The target is a toxin of the RelE/ParE family, from a type II toxin-antitoxin system in Alphaproteobacteria. The site is a patch of helical surface together with the adjoining N-terminal strand, and the binder is a 113-residue nanobody (VHH). All structures and binding effects described here come from computation rather than measurement.

Target sequence: MGYRFSEQALNDADALYQSSLDQFGPRAAERYFAFMLNAAQFAADHPLASPERTGSSIPLRVRYFGAHLLVYQTVEGGIVIQRIFHQNQDWFDLL

Starting nanobody: QVQLVESGGGLVQPGRSLRLSCAASGYSLRFVDAAWYRQAPGKQRELVASITALGSTDYADSVKGRFTISRDNGKNTVYLQMNSLKPEDTAVYYCNVNNNKYWGQGTQVTVSS

The two are predicted to dock like this:
Amino acid sequence: MGYRFSEQALNDADALYQSSLDQFGPRAAERYFAFMLNAAQFAADHPLASPERTGSSIPLRVRYFGAHLLVYQTVEGGIVIQRIFHQNQDWFDLL
Amino acid sequence: QVQLVESGGGLVQPGRSLRLSCAASGYSLRFVDAAWYRQAPGKQRELVASITALGSTDYADSVKGRFTISRDNGKNTVYLQMNSLKPEDTAVYYCNVNNNKYWGQGTQVTVSS
């Protein structure tokens, strides 16, 4: 099972990576993004392990990593990661 | 606009080497899997090599030991080092990223005397 990033999710990931690099340096940024990528692969391998979130027009699920979360949708053959948010954002309202 | 530009193809003699490059613009390759495919005339496109965002690689049996896929996230580029080229390697080579979402235009590799 594989994962893809939407264009918005790639922009979210790049912004987070750049912020992490600026605040914590390259080694910490790389470790955190390895953690993100492992979470993405886990979600792709176990797409129904996270509960479906209600209140949206499409079925969305979340997978946490550190202080952030991946918002994703199951598709044939894997998942599409739609957004990456900080856990303290009102992210559901931003969808 | 996301764009992938392959380069490094050409005409070479058997036994020689080429390095293909796939440079991305419009988003970062850092977070996505990448692969090289090839298609010879009259044949189906086949996977040649893949590399995950975490750096794990896989190869078609026909190229193992001769080809090496790599990535340089600082240059936003994926590479295919092709050593010991054979006439059977003649094809258009395509870069693919984000699990079949984005494709390059292709670069021709021709191995002939």

Numbering runs sequentially along each chain, without an antibody scheme. In the starting model, the binder's CDR1 (Y27, R30, F31) lies against the target's helices, between L10 and F33. In CDR2, A53 and L54 meet target L37. In CDR3, N98 and N99 hydrogen bond to the target's strand, and Y102 to target E7. Every mutation is in the binder, and each mutant is compared with the working design, the best one up to that point.

After N98W, the binder is predicted to lose affinity relative to the starting design. N98 packs against target R4 and hydrogen bonds to the backbone of F5. The tryptophan mutant cannot be placed on the target with confidence, so a poor fit of the bulky ring is only an inference. N98 stays.

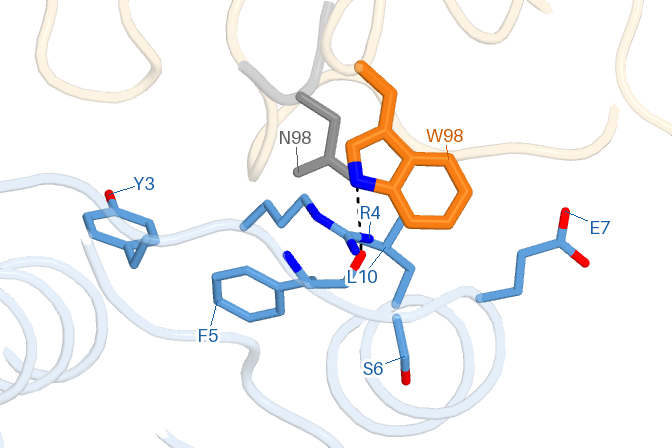
N98W near target R4 and F5, with the old side chain in gray, the new one in orange and target residues in blue. The close-ups each come from a single predicted structure, whose polar contacts are dashed; some don't hold up in repeat predictions, and the text doesn't count them.

F31W seems to make little difference to predicted binding. F31 rests against target L10, A13, D14, Y17, F33 and M36. Tryptophan covers much the same surface, reaches F5 and hydrogen bonds to D14, but these additions bring no clear benefit, and it is not adopted.

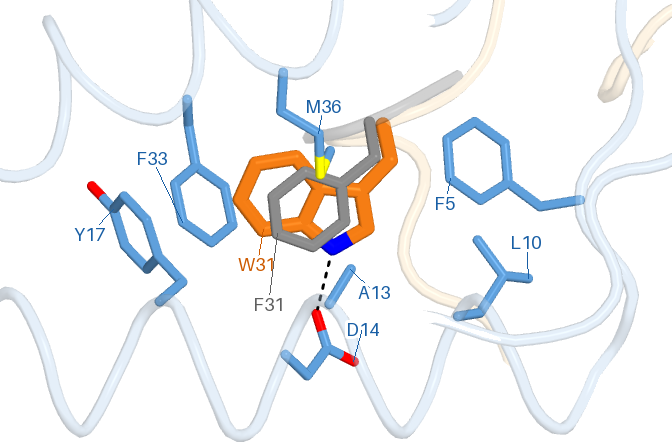
F31W among target F5, L10, A13, D14, Y17, F33 and M36.

Y102F is computed to be about equivalent to the working design. Removing the hydroxyl removes the hydrogen bond to target E7, and the remaining ring only grazes L10. That bond appears to contribute little, though the tyrosine is left in place.

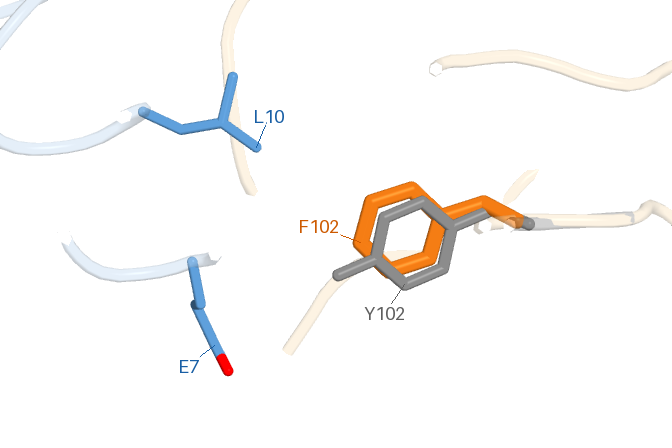
Y102F beside target E7 and L10.

With A53G, predicted affinity stays roughly level. The alanine methyl packs against target L37, which glycine hardly reaches. Meanwhile, binder R30 picks up contact with target F33, perhaps offsetting a small loss. The working design keeps alanine.

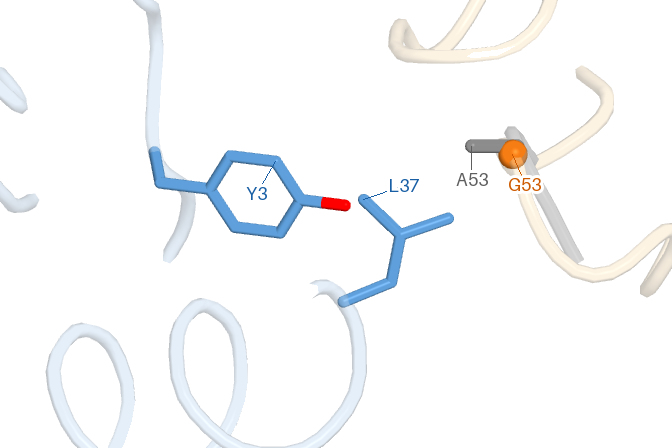
A53G with target Y3 and L37.

N98A appears strongly unfavorable to predicted binding and is dropped. Alanine has no amide to bond with the backbone of target F5, and the model settles on no reliable arrangement. Since a small replacement also loses, bulk alone seems not to be the problem at this position.

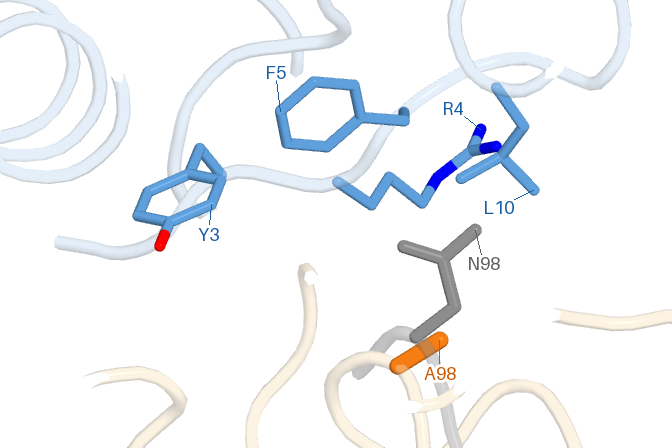
N98A near target Y3, R4, F5 and L10.

Against the working design, A53S is predicted to be weaker and is set aside. Serine keeps the contact with target L37 and adds a hydrogen bond to Y3. The new bond may not repay the cost of taking a hydroxyl out of water and placing it beside a leucine.

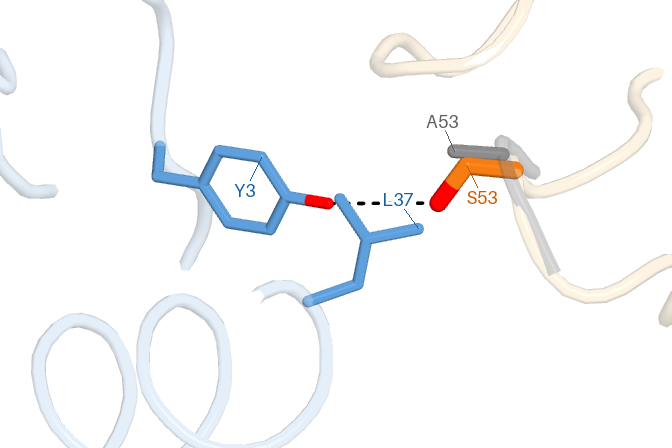
A53S next to target Y3 and L37.

After L54Y, the binder is expected to bind less well, so leucine remains. L54 lies against target A34 and L37, a nonpolar surface suited to an aliphatic side chain. The longer, stiffer tyrosine may fit poorly, but its modelled position is too uncertain to tell.

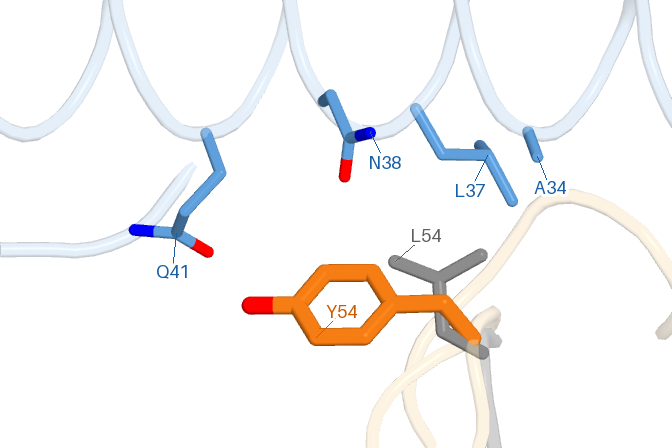
L54Y near target A34, L37, N38 and Q41.

F31P looks favorable to predicted binding and enters the working design. Proline gives up the aromatic ring's contacts with target L10, D14, Y17 and M36, keeps A13 and F33, and adds F5. Neighboring binder R30 gains packing against F33 but loses its hydrogen bond to Y17. A smaller footprint does not explain the gain, although proline may help by holding CDR1 in a suitable shape.

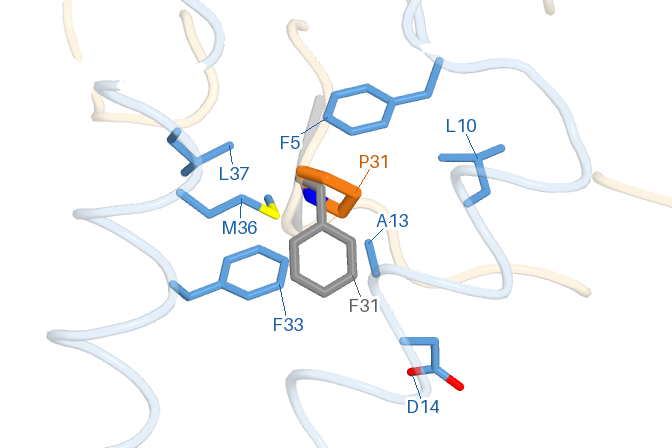
F31P among target F5, L10, A13, D14, F33 and M36.

P31R is computed to be far weaker than the working design, which keeps its proline. P31 nestles against target F5, A13 and F33, whereas the arginine mutant yields no dependable model of the complex. A long, charged side chain is probably a poor match for this nonpolar patch.

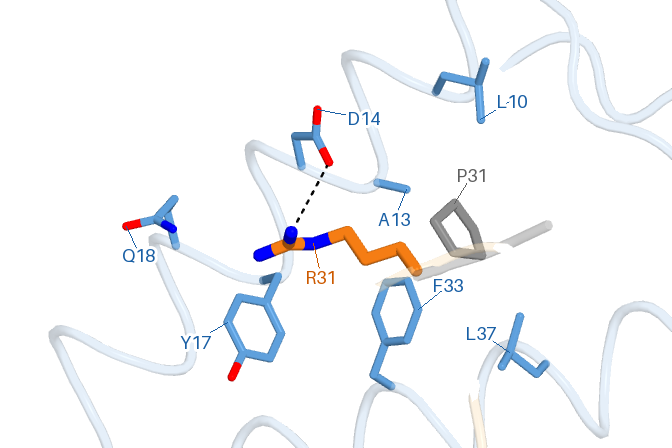
P31R near target A13, D14, Y17 and F33.

With R30N, predicted affinity falls sharply, and the mutation is discarded. R30 lays its long side chain against target Y17 and F33 and forms a salt bridge with target E30. Asparagine retains only the F33 contact, which suggests that reach, positive charge or both matter here.

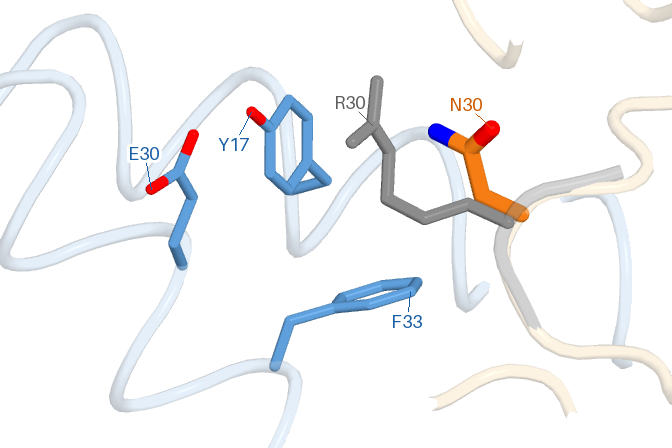
R30N with target Y17, E30 and F33.

N98T appears highly unfavorable to predicted binding and is also left out. In the working design, N98 packs against target R4 and F5 and bonds to the F5 backbone. Threonine is polar too, yet makes no lasting contact with the target. The strand seems to need asparagine's particular length and amide geometry.

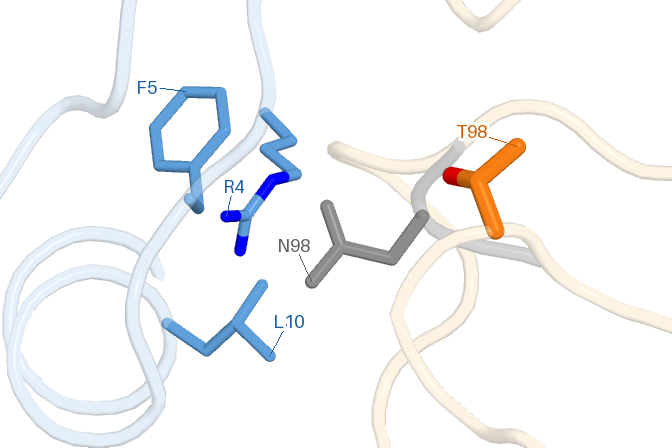
N98T beside target R4, F5 and L10.

Compared with the working design, L54F is predicted to be weaker and is not kept. Phenylalanine preserves the contacts with target A34 and L37 and extends to N38, while binder Y27 gains contact with E7. The contacts do not account for the loss, but with both tyrosine and phenylalanine faring worse, an aromatic ring seems less suitable than leucine.

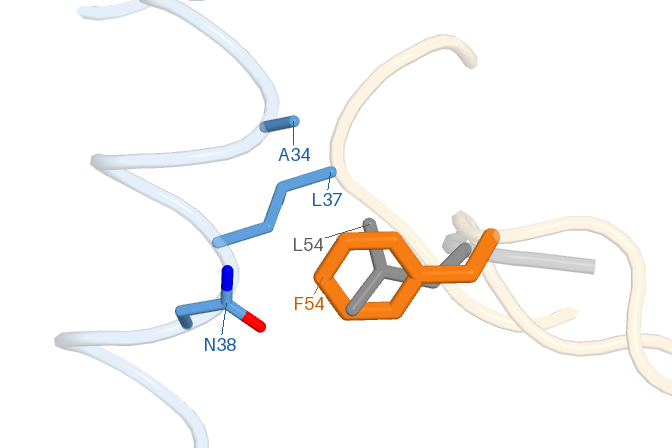
L54F against target A34, L37 and N38.

After K101D, the binder shows a predicted gain in affinity, and this mutant becomes the working design. K101 packs against target R4, putting like charges close together. Aspartate only brushes R4 and F5, and binder Y102 loses its hydrogen bond to E7. No salt bridge appears in this model, so the likely benefit is a better charge match near R4.

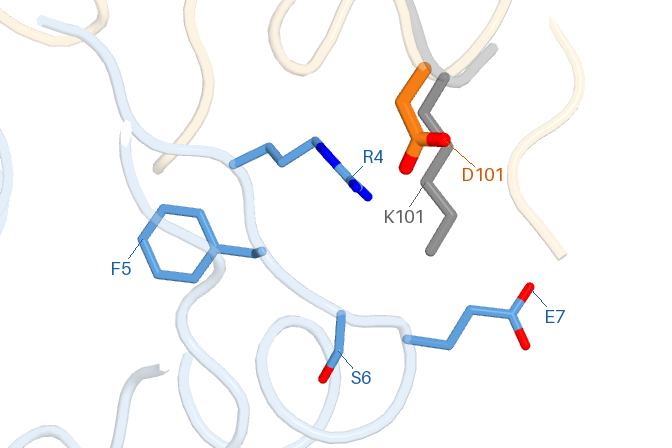
K101D near target R4, F5 and E7.

Y27H seems to favor predicted binding and joins F31P and K101D in the working design. Tyrosine packs against target L10 and N11. Histidine keeps that packing, extends it to E7, and hydrogen bonds to E7, N11 and D14. Elsewhere, the binder's Q1 backbone bonds to E7, and the bonds from R30 to target Y17 and from Y102 to E7 return. A compact ring that can both donate and accept hydrogen bonds plausibly suits this polar stretch of helix.

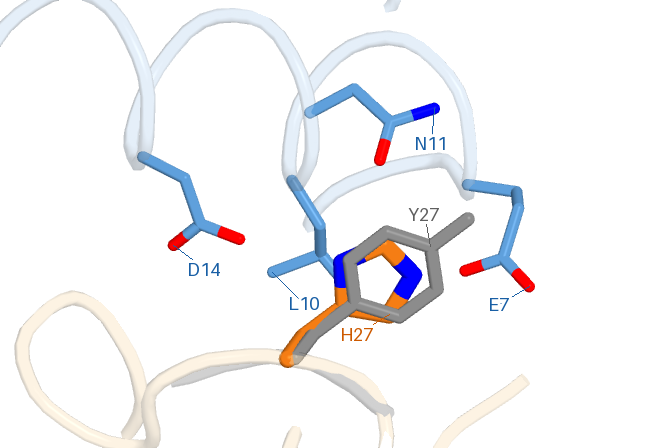
Y27H with target E7, L10, N11 and D14.

N99S is computed to be about on a par with the working design, which retains asparagine. Both residues hydrogen bond to the backbone of target Y3. Binder D101 gains a salt bridge with R4 while R30 loses its bond to Y17, and the two changes may roughly cancel.

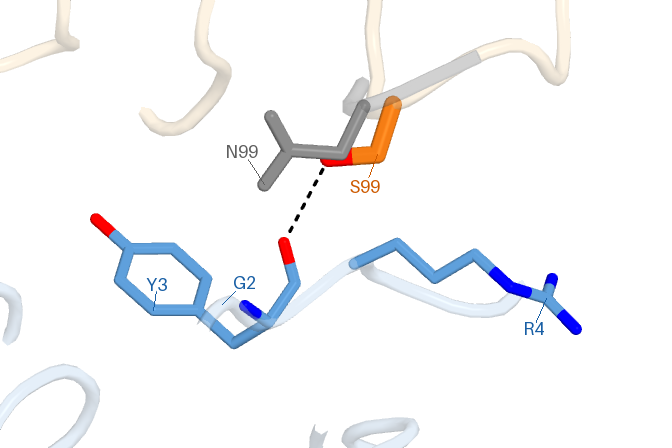
N99S along target G2, Y3 and R4.

With R30G, the binder is expected to lose affinity, so arginine stays. Removing the side chain removes the salt bridge with target E30, the hydrogen bond to Y17 and the packing against Y17 and F33. Glycine makes only glancing contact with F33 and L37.

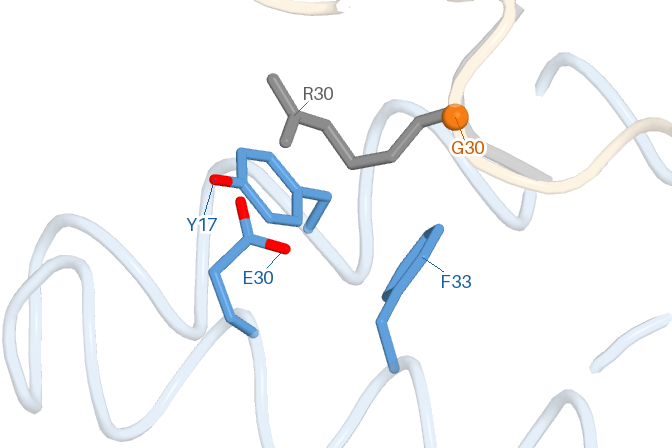
R30G near target Y17, E30 and F33.

R30L appears unfavorable to predicted binding and is not adopted. Leucine still packs against target Y17 and F33, but can form neither the hydrogen bond to Y17 nor the salt bridge with E30. Nonpolar packing alone therefore seems unable to replace arginine's charged tip.

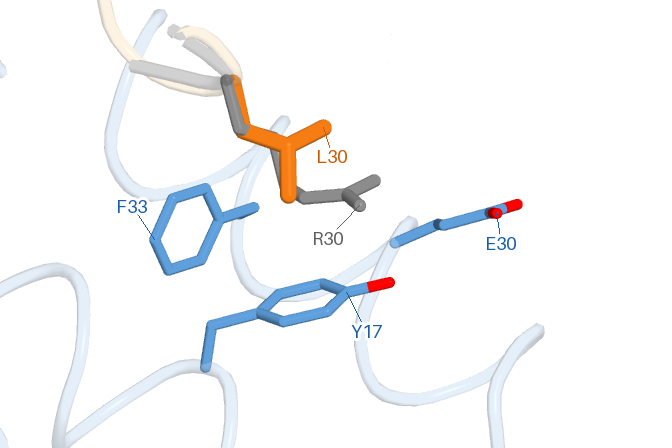
R30L against target Y17, E30 and F33.

The best design overall is Y27H+F31P+K101D. It is predicted to bind far better than the starting nanobody, and its interface is modelled with confidence.

Final sequence: QVQLVESGGGLVQPGRSLRLSCAASGHSLRPVDAAWYRQAPGKQRELVASITALGSTDYADSVKGRFTISRDNGKNTVYLQMNSLKPEDTAVYYCNVNNNDYWGQGTQVTVSS

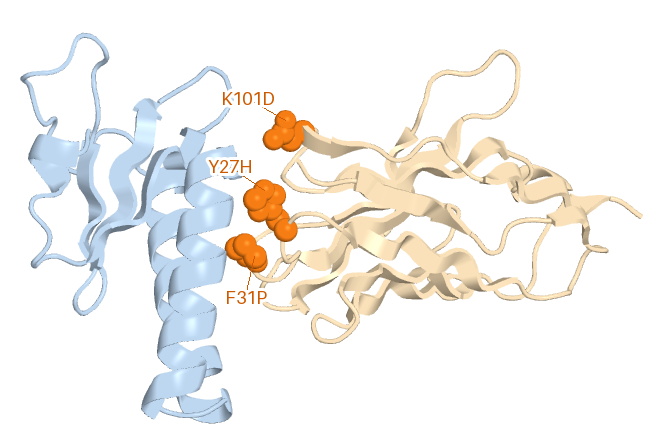
The final complex, with the target in pale blue, the binder in pale orange and the side chains changed by Y27H+F31P+K101D as orange spheres.

Against this target, the predictions favor an interface carried by CDR1 on the helices and by binder N98 on the strand. Position 27 does best with histidine, bonding to target E7, N11 and D14. Position 30 calls for arginine, which both packs against target Y17 and F33 and pairs with E30. Position 31 prefers a compact, nonpolar proline against F5, A13 and F33. At 98, asparagine bonds to the F5 backbone, and every replacement tried does worse.

Around that core, the predictions favor alanine or glycine at 53 and leucine at 54, beside target L37, and aspartate over lysine at 101, near target R4. Positions 99 and 102 are more forgiving, accepting serine and phenylalanine respectively. The changes to avoid are shorter, uncharged residues at 30, arginine at 31, a hydroxyl at 53, aromatic rings at 54 and loss of the amide at 98. Extra contacts alone are a poor guide to predicted affinity at this site.